# Side-chain substitutions in a nanobody against a Chloroflexota nucleotidyl transferase domain

This site on a polymerase nucleotidyl transferase domain-containing protein from Chloroflexota posed a mixed chemical problem: nonpolar helix and strand surfaces lay beside acidic and other polar side chains. The effects described here were all predicted from modelled structures, and none was checked by experiment.

Target sequence: MNFDQIRQFAPQLFKIAQKYGILKIYVFGSIARGNSTLQSDVDFLVEMQEGRSLFGIAGFGYEAEKLLGIRVDVVPLSTLVHINDQEFVVNIQKEAIAL

Starting nanobody: DVQLVESGGGLVQPGGSLRLSCAASGDTSNFRFTGWYRQAPGKQRELVATIFRRGFPDYADSVKGRFTISRDNAKNTVYLQMNSLRPEDTAVYYCNAFGFDDDGDELDYWGQGTLVTVSS

Modelled complex:
């Protein structure tokens, strides 16, 4: 699955995101870089509404997997500040594409 | 079918270090995060640290810079490295893993806990 295919699901993904208190959705990883395969996971980076729980992130991931029919990983933006590898963080920020 | 087993707790002096382990048995493929909670006597259980599928960590403000969560996927084990320990870190530490099965039922597994005592 490529980015353009995921973007076709954006209205449905935003509806799921609203349910779980997610304000913004970004794609990162192989799909954002344009080098995904048929077996590539979809990696979402999300901005959570303040005060929202980890369970909402898990719920969004599950429903997105059912919608897209492929494995989905969801990571909150707040985690980036805790990653020691700064080059890795910069690369994610550069490659991430907003839905 | 999934079991979480904590280890590595003990008695340590202030400023000391401990490394907690949470070994998972069974199928962990549906977990979306694994983390550590702690509960001090007379207090509510509180989240300490979380690690997501891609290995991204998150921390409670009270432990930032002192604790590090990590995962070894080959061993199905999540670690909590606790440095610069303080008396207020004294608690029973619980491992938790959360996700959903293919039918949409919640998977919410807890270990039995491991005691950490920080005292002179």
């Amino acid at each position: 699955m490529n980015f353009d295919q995921i973007r076709q699901f954006a209205p449905q993904l935003f509806k799921i995101a609203q349910k779980y208190g997610i304000l913004k959705i970004y794609v990162f990883g192989s799909i954002a870089r344009g080098n995904s395969t048929l077996q590539s996971d979809v990696d979402f980076l999300v901005e959570m509404q303040e005060g929202r729980s980890l369970f909402g992130i898990a719920g969004f991931g599950y429903e997105a997997e059912k919608l897209l029919g492929i494995r989905v990983d969801v990571v909150p933006l707040s985690t980036l500040v805790h990653i020691n590898d700064q080059e890795f963080v910069v690369n994610i920020q550069k490659e991430a594409i907003a839905l | 079918d999934v079991q979480l087993v904590e280890s590595g707790g003990g008695l340590v002096q202030p400023g000391g270090s401990l490394r907690l382990s949470c070994a998972a048995s069974g199928d962990t493929s549906n977990f979306r995060f694994t983390g550590w909670y702690r509960q001090a006597p007379g207090k509510q259980r509180e989240l300490v640290a979380t690690i997501f599928r891609r290995g991204f960590p998150d921390y409670a403000d009270s432990v930032k810079g002192r604790f590090t969560i990590s995962r070894d996927n080959a061993k199905n084990t999540v670690y909590l490295q606790m440095n610069s320990l303080r008396p207020e870190d004294t608690a029973v530490y619980y491992c938790n893993a959360f996700g959903f099965d293919d039918d949409g039922d919640e998977l919410d597994y807890w270990g039995q806990g491991t005691l950490v005592t920080v005292s002179s």

Residues are numbered sequentially along each chain, not by an antibody scheme. All substitutions were in the binder, and each trial was built on and compared with the current lead, initially the starting nanobody.

Trial 1. Asp58→Leu replaced a CDR2 residue that hydrogen-bonded to target Ser78 and His82 and touched Thr79. The substitution was predicted to improve binding and was carried forward. Leucine gave up the hydrogen bonds but lay against target Leu54, Ser78 and Thr79. This partly nonpolar patch probably suited a hydrocarbon better than a carboxylate, which is costly to strip of water.

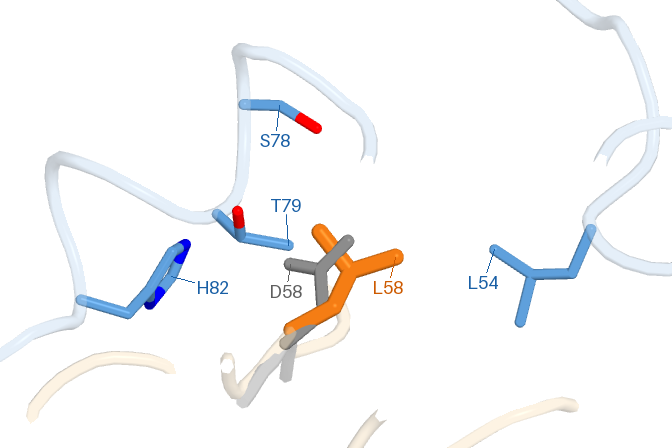
Asp58→Leu beside target Leu54, Ser78, Thr79 and His82, with the old side chain gray, the new one orange and target residues blue. Throughout, dashed lines are the polar contacts of just the one model drawn; the text counts only contacts that most of the models share.

Trial 2. Arg32→Trp altered a CDR1 residue that rested on target Ala58 and Gly61, formed a salt bridge with Glu65 and hydrogen-bonded to the Val72 backbone. The variant came out behind in the prediction. Tryptophan covered much the same surface and reached target Val74, but that apparently did not repay the loss of both polar interactions.

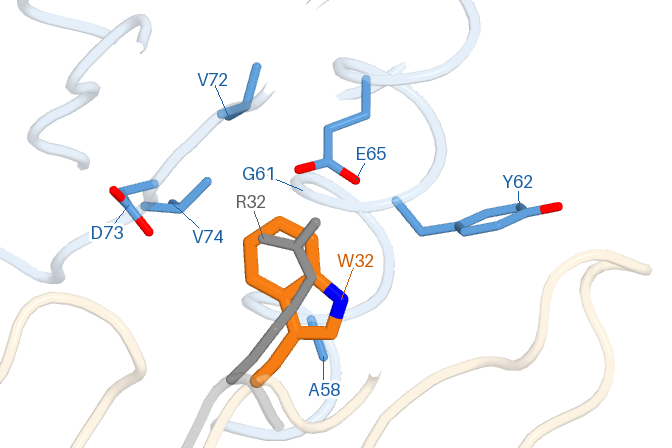
Arg32→Trp near target Ala58, Gly61, Glu65, Val72 and Val74.

Trial 3. Arg32→Trp/Phe100→Tyr again removed the arginine paired with target Glu65, and added a hydroxyl to a CDR3 ring lying on target Ala58, Gly59 and Tyr62. The pair was computed to be unfavorable. Tyrosine kept the same neighbors, while tryptophan again lacked the arginine's polar bonds, which could by itself explain the result.

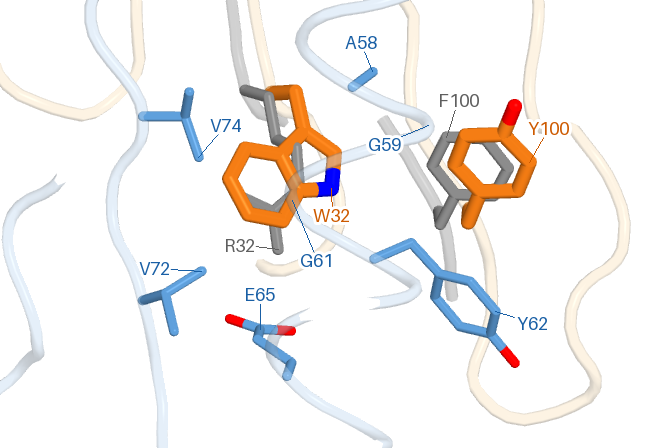
Arg32→Trp/Phe100→Tyr with target Ala58, Gly59, Gly61, Tyr62 and Glu65.

Trial 4. Phe56→Asn changed a CDR2 ring nestled among target Phe28, Val75, Thr79, Leu80, Ile83, Phe88 and Ile92. It was predicted to impair binding. Asparagine hydrogen-bonded to target Thr79 and otherwise touched only Val75 and Ile83, suggesting that a small amide left this hydrophobic pocket underfilled.

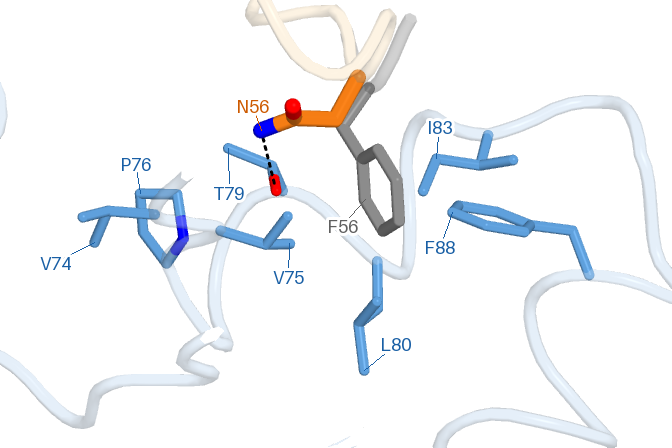
Phe56→Asn among target Val75, Thr79, Leu80, Ile83 and Phe88.

Trial 5. Arg32→Val/Phe56→Val placed small branched side chains at the Glu65 salt bridge and in the target's hydrophobic pocket. This design fell far behind in the prediction. Binder Val32 reached only target Ala58, and binder Val56 only target Val75 and Ile83. Both probably were too short, although their separate costs were unresolved.

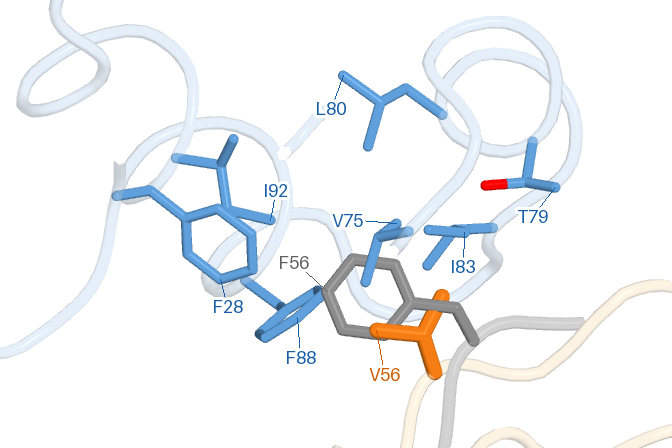
Phe56→Val among target Phe28, Val75, Leu80, Ile83, Phe88 and Ile92.

Trial 6. Phe56→Asp/Asp101→Glu replaced the pocket-filling ring and lengthened a CDR3 residue that grazed target Tyr62. The combination was computed to be unfavorable. Glutamate remained peripheral, whereas the new aspartate met only target Val75 and Phe88. Lost packing and a charge in nonpolar surroundings were the likelier causes.

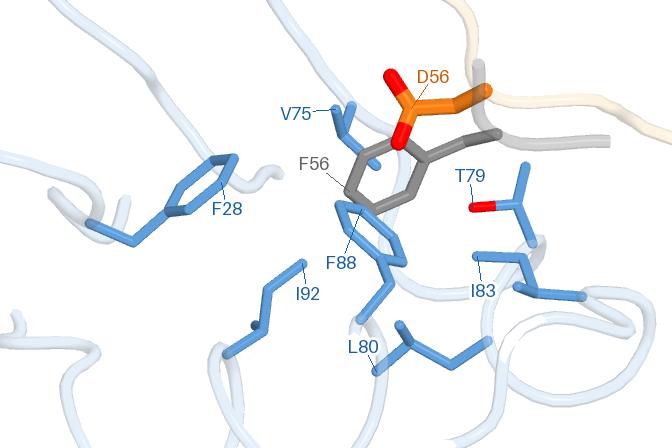
Phe56→Asp among target Phe28, Val75, Ile83, Phe88 and Ile92.

Trial 7. Phe33→Trp enlarged a CDR1 ring that sat against target Leu54 and Phe55. Binding was predicted to be impaired. Tryptophan retained target Phe55 but lost Leu54, perhaps because the larger ring could not settle against both.

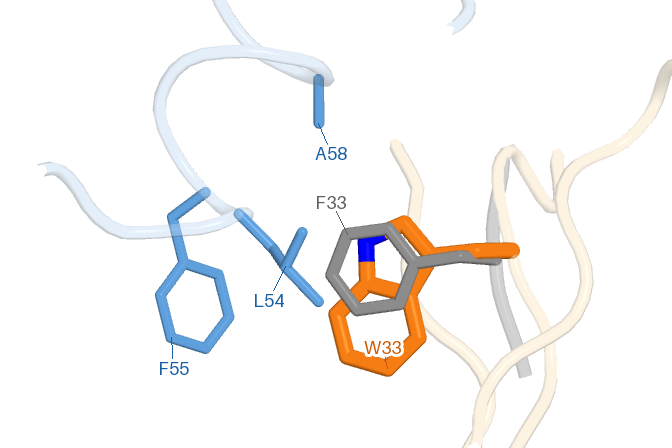
Phe33→Trp beside target Leu54, Phe55 and Ala58.

Trial 8. Phe52→Asn removed a CDR2 ring in contact with target Ile57, Val75, Pro76 and Thr79. The computed effect was strongly unfavorable. Asparagine made only a hydrogen bond to the target Val74 backbone, and binder residues 33, 56 and 58 also lost contacts. The ring thus seemed both to cover nonpolar surface and to position its neighbors.

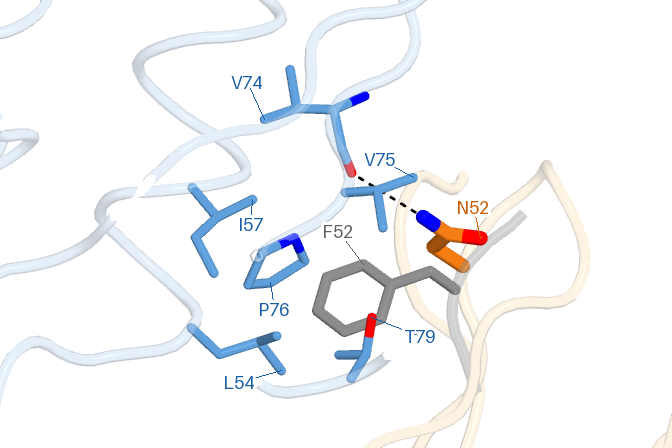
Phe52→Asn near target Ile57, Val74, Val75, Pro76 and Thr79.

Trial 9. Leu58→Tyr/Gly104→Tyr changed the leucine on target Leu54, Ser78 and Thr79, along with a CDR3 glycine whose backbone hydrogen-bonded to target Tyr62. The pair was predicted to impair binding severely. Binder Tyr58 lost target Ser78, while binder Tyr104 kept the backbone bond and added hydrogen bonds to target Tyr20 and Glu63. These contacts did not explain so large a drop, and neither substitution was tested alone.

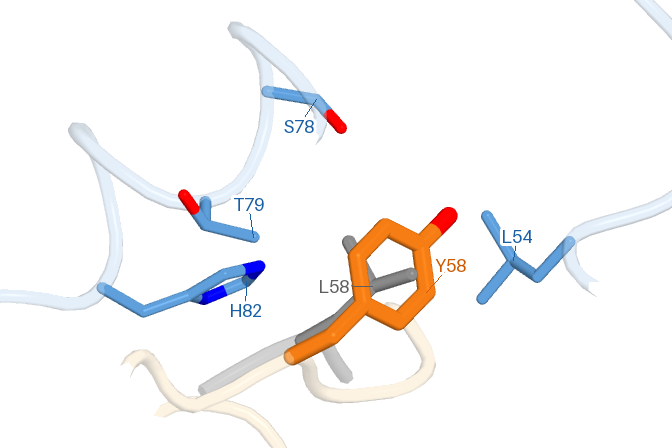
Leu58→Tyr beside target Leu54, Ser78, Thr79 and His82.

Trial 10. Arg53→Asn replaced a CDR2 residue that formed salt bridges with target Glu65 and Asp73 and bonded to the Val72 backbone, but also lay against the like-charged Arg71. The variant came out level in the prediction and was not kept. Asparagine simply hydrogen-bonded to target Asp73. Relief of repulsion may have offset the lost attractions.

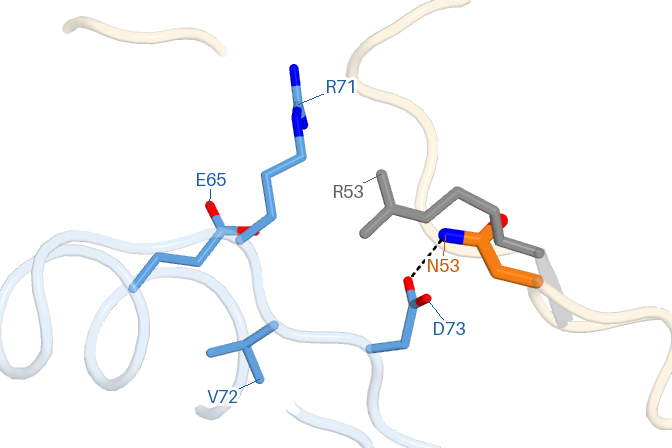
Arg53→Asn with target Glu65, Arg71, Val72 and Asp73.

Trial 11. Thr50→Trp/Gly104→Tyr enlarged a CDR2 residue in marginal contact with target Leu54 and the glycine bonded to target Tyr62. The design came out far behind in the prediction. The complex could not be modelled with confidence, so no new contacts could be assigned. Gly104→Tyr was shared with trial 9, hinting that the loop needed glycine's flexibility, but crowding by tryptophan was also possible.

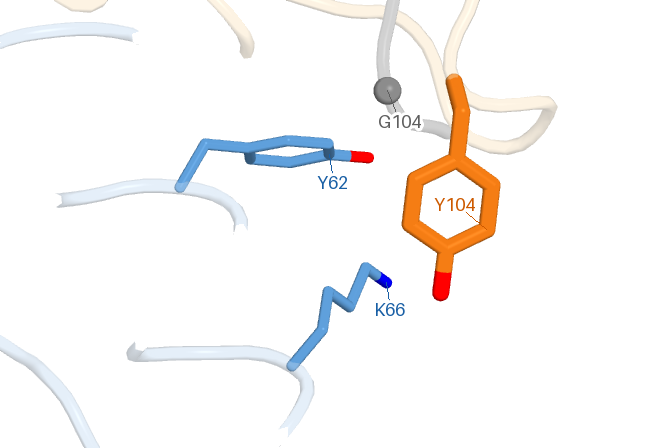
Gly104→Tyr near target Tyr62 and Lys66.

Trial 12. Phe33→Leu/Phe100→Tyr modified the ring on target Leu54 and Phe55 and the ring on target Ala58, Gly59 and Tyr62. Together they were computed to be favorable, and this design became the current lead. Both residues kept their partners, and binder Arg54 gained contact with target Val75. Leucine may have fitted more easily than a ring, but the contacts offered no clear explanation, and neither substitution could be credited alone.

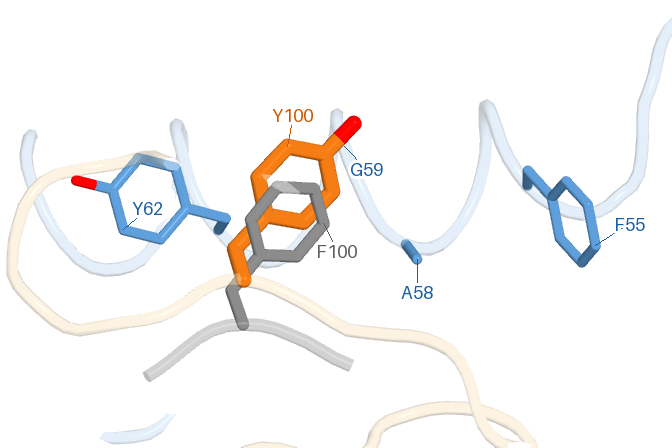
Phe100→Tyr beside target Phe55, Ala58, Gly59 and Tyr62.

Trial 13. Leu58→Met exchanged a side chain that now touched target Leu54, Ser78, Thr79 and His82. Predicted binding was essentially unchanged, and leucine stayed. Methionine met the same residues, suggesting that either flexible nonpolar side chain suited the patch.

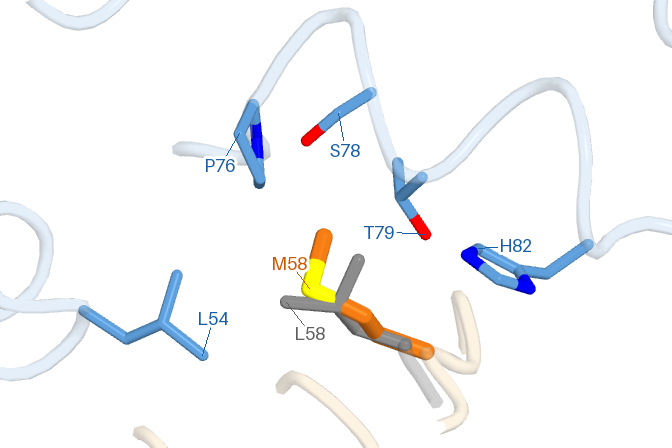
Leu58→Met beside target Leu54, Ser78, Thr79 and His82.

Trial 14. Arg54→Lys/Phe98→Tyr altered a CDR2 residue that formed a salt bridge with target Asp43 and touched Asp73 and Val75, plus a CDR3 ring on target Phe55 and Ala58. The pair was computed to be neutral and was not adopted. Lysine lost target Val75 but preserved the salt bridge, and tyrosine kept the ring's contacts, so the relevant chemistry apparently survived.

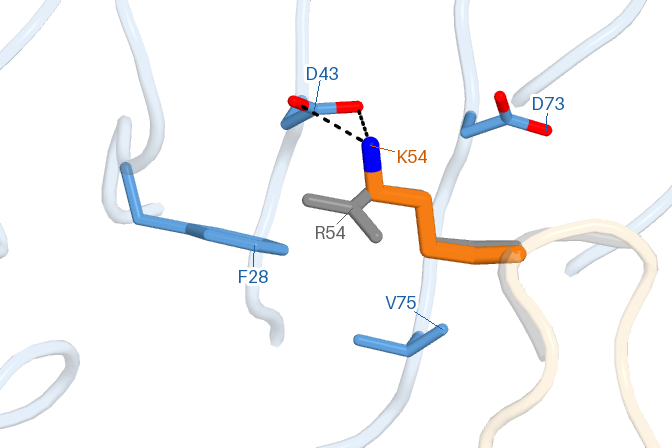
Arg54→Lys near target Phe28, Asp43, Asp73 and Val75.

Trial 15. Arg54→Lys/Asp101→Ser changed the partner of target Asp43 and the carboxylate at the edge of target Tyr62. The prediction showed no appreciable difference, and the current lead remained. Lysine again paired with target Asp43 and serine only brushed Tyr62, implying that the charge at binder position 101 contributed little.

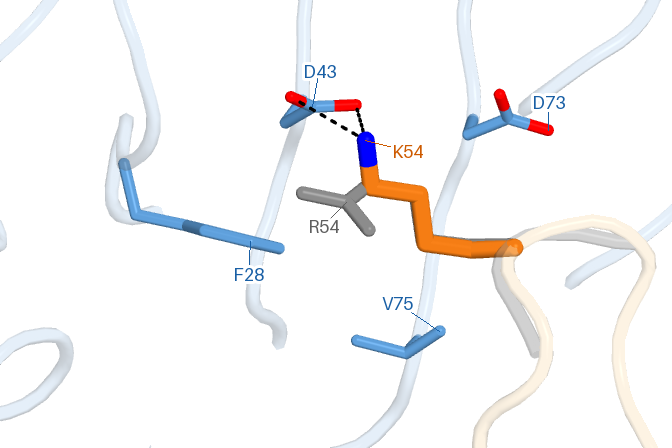
Arg54→Lys with target Asp43, Asp73 and Val75.

Trial 16. Arg54→Lys/Tyr59→Leu combined the same exchange opposite target Asp43 with replacement of a CDR2 ring resting on target His82. This variant came out about even in the prediction and was set aside. The salt bridge persisted, and leucine still touched target His82 while adding a hydrogen bond through its own backbone. A ring seemed unnecessary there.

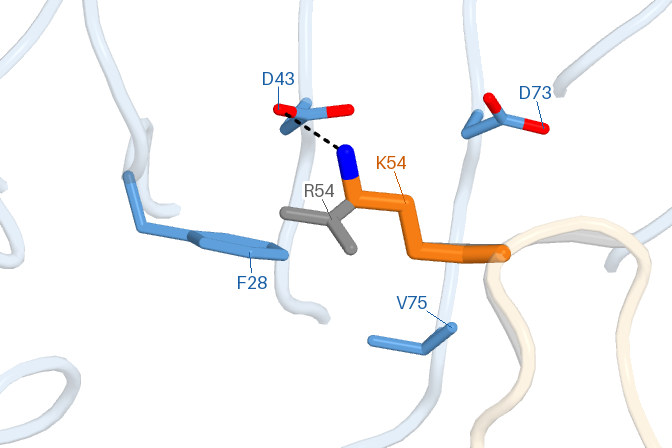
Arg54→Lys alongside target Phe28, Asp43 and Asp73.

The best design came from trial 12 and carried Phe33→Leu/Asp58→Leu/Phe100→Tyr. It came out far ahead of the starting nanobody in the prediction, with a confidently modelled interface.

Final nanobody: DVQLVESGGGLVQPGGSLRLSCAASGDTSNFRLTGWYRQAPGKQRELVATIFRRGFPLYADSVKGRFTISRDNAKNTVYLQMNSLRPEDTAVYYCNAFGYDDDGDELDYWGQGTLVTVSS

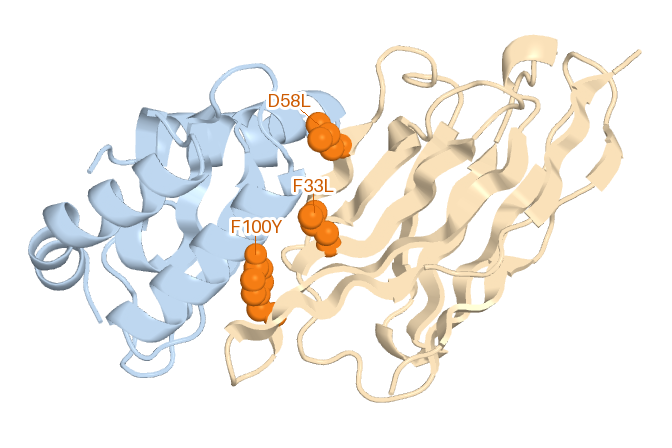
The final complex, with the target pale blue, the binder pale orange and the side chains that differ from the start as orange spheres.

Overall, the predictions favored a hydrophobic core in CDR2: binder Phe52 over target Ile57, Val75 and Pro76, binder Phe56 in the pocket around target Phe28, Ile83 and Phe88, and leucine or methionine at binder position 58. They also favored binder Arg32 opposite target Glu65, and the combination of binder Leu33 and Tyr100 on the target helix bearing Leu54 and Tyr62. Arginine and lysine appeared interchangeable opposite target Asp43, and binder positions 53, 59, 98 and 101 tolerated the alternatives tried. The predictions argued against small polar residues at binder positions 52 and 56, aspartate at 58, tryptophan at 32 or 33 and, less certainly, tyrosine in place of binder Gly104.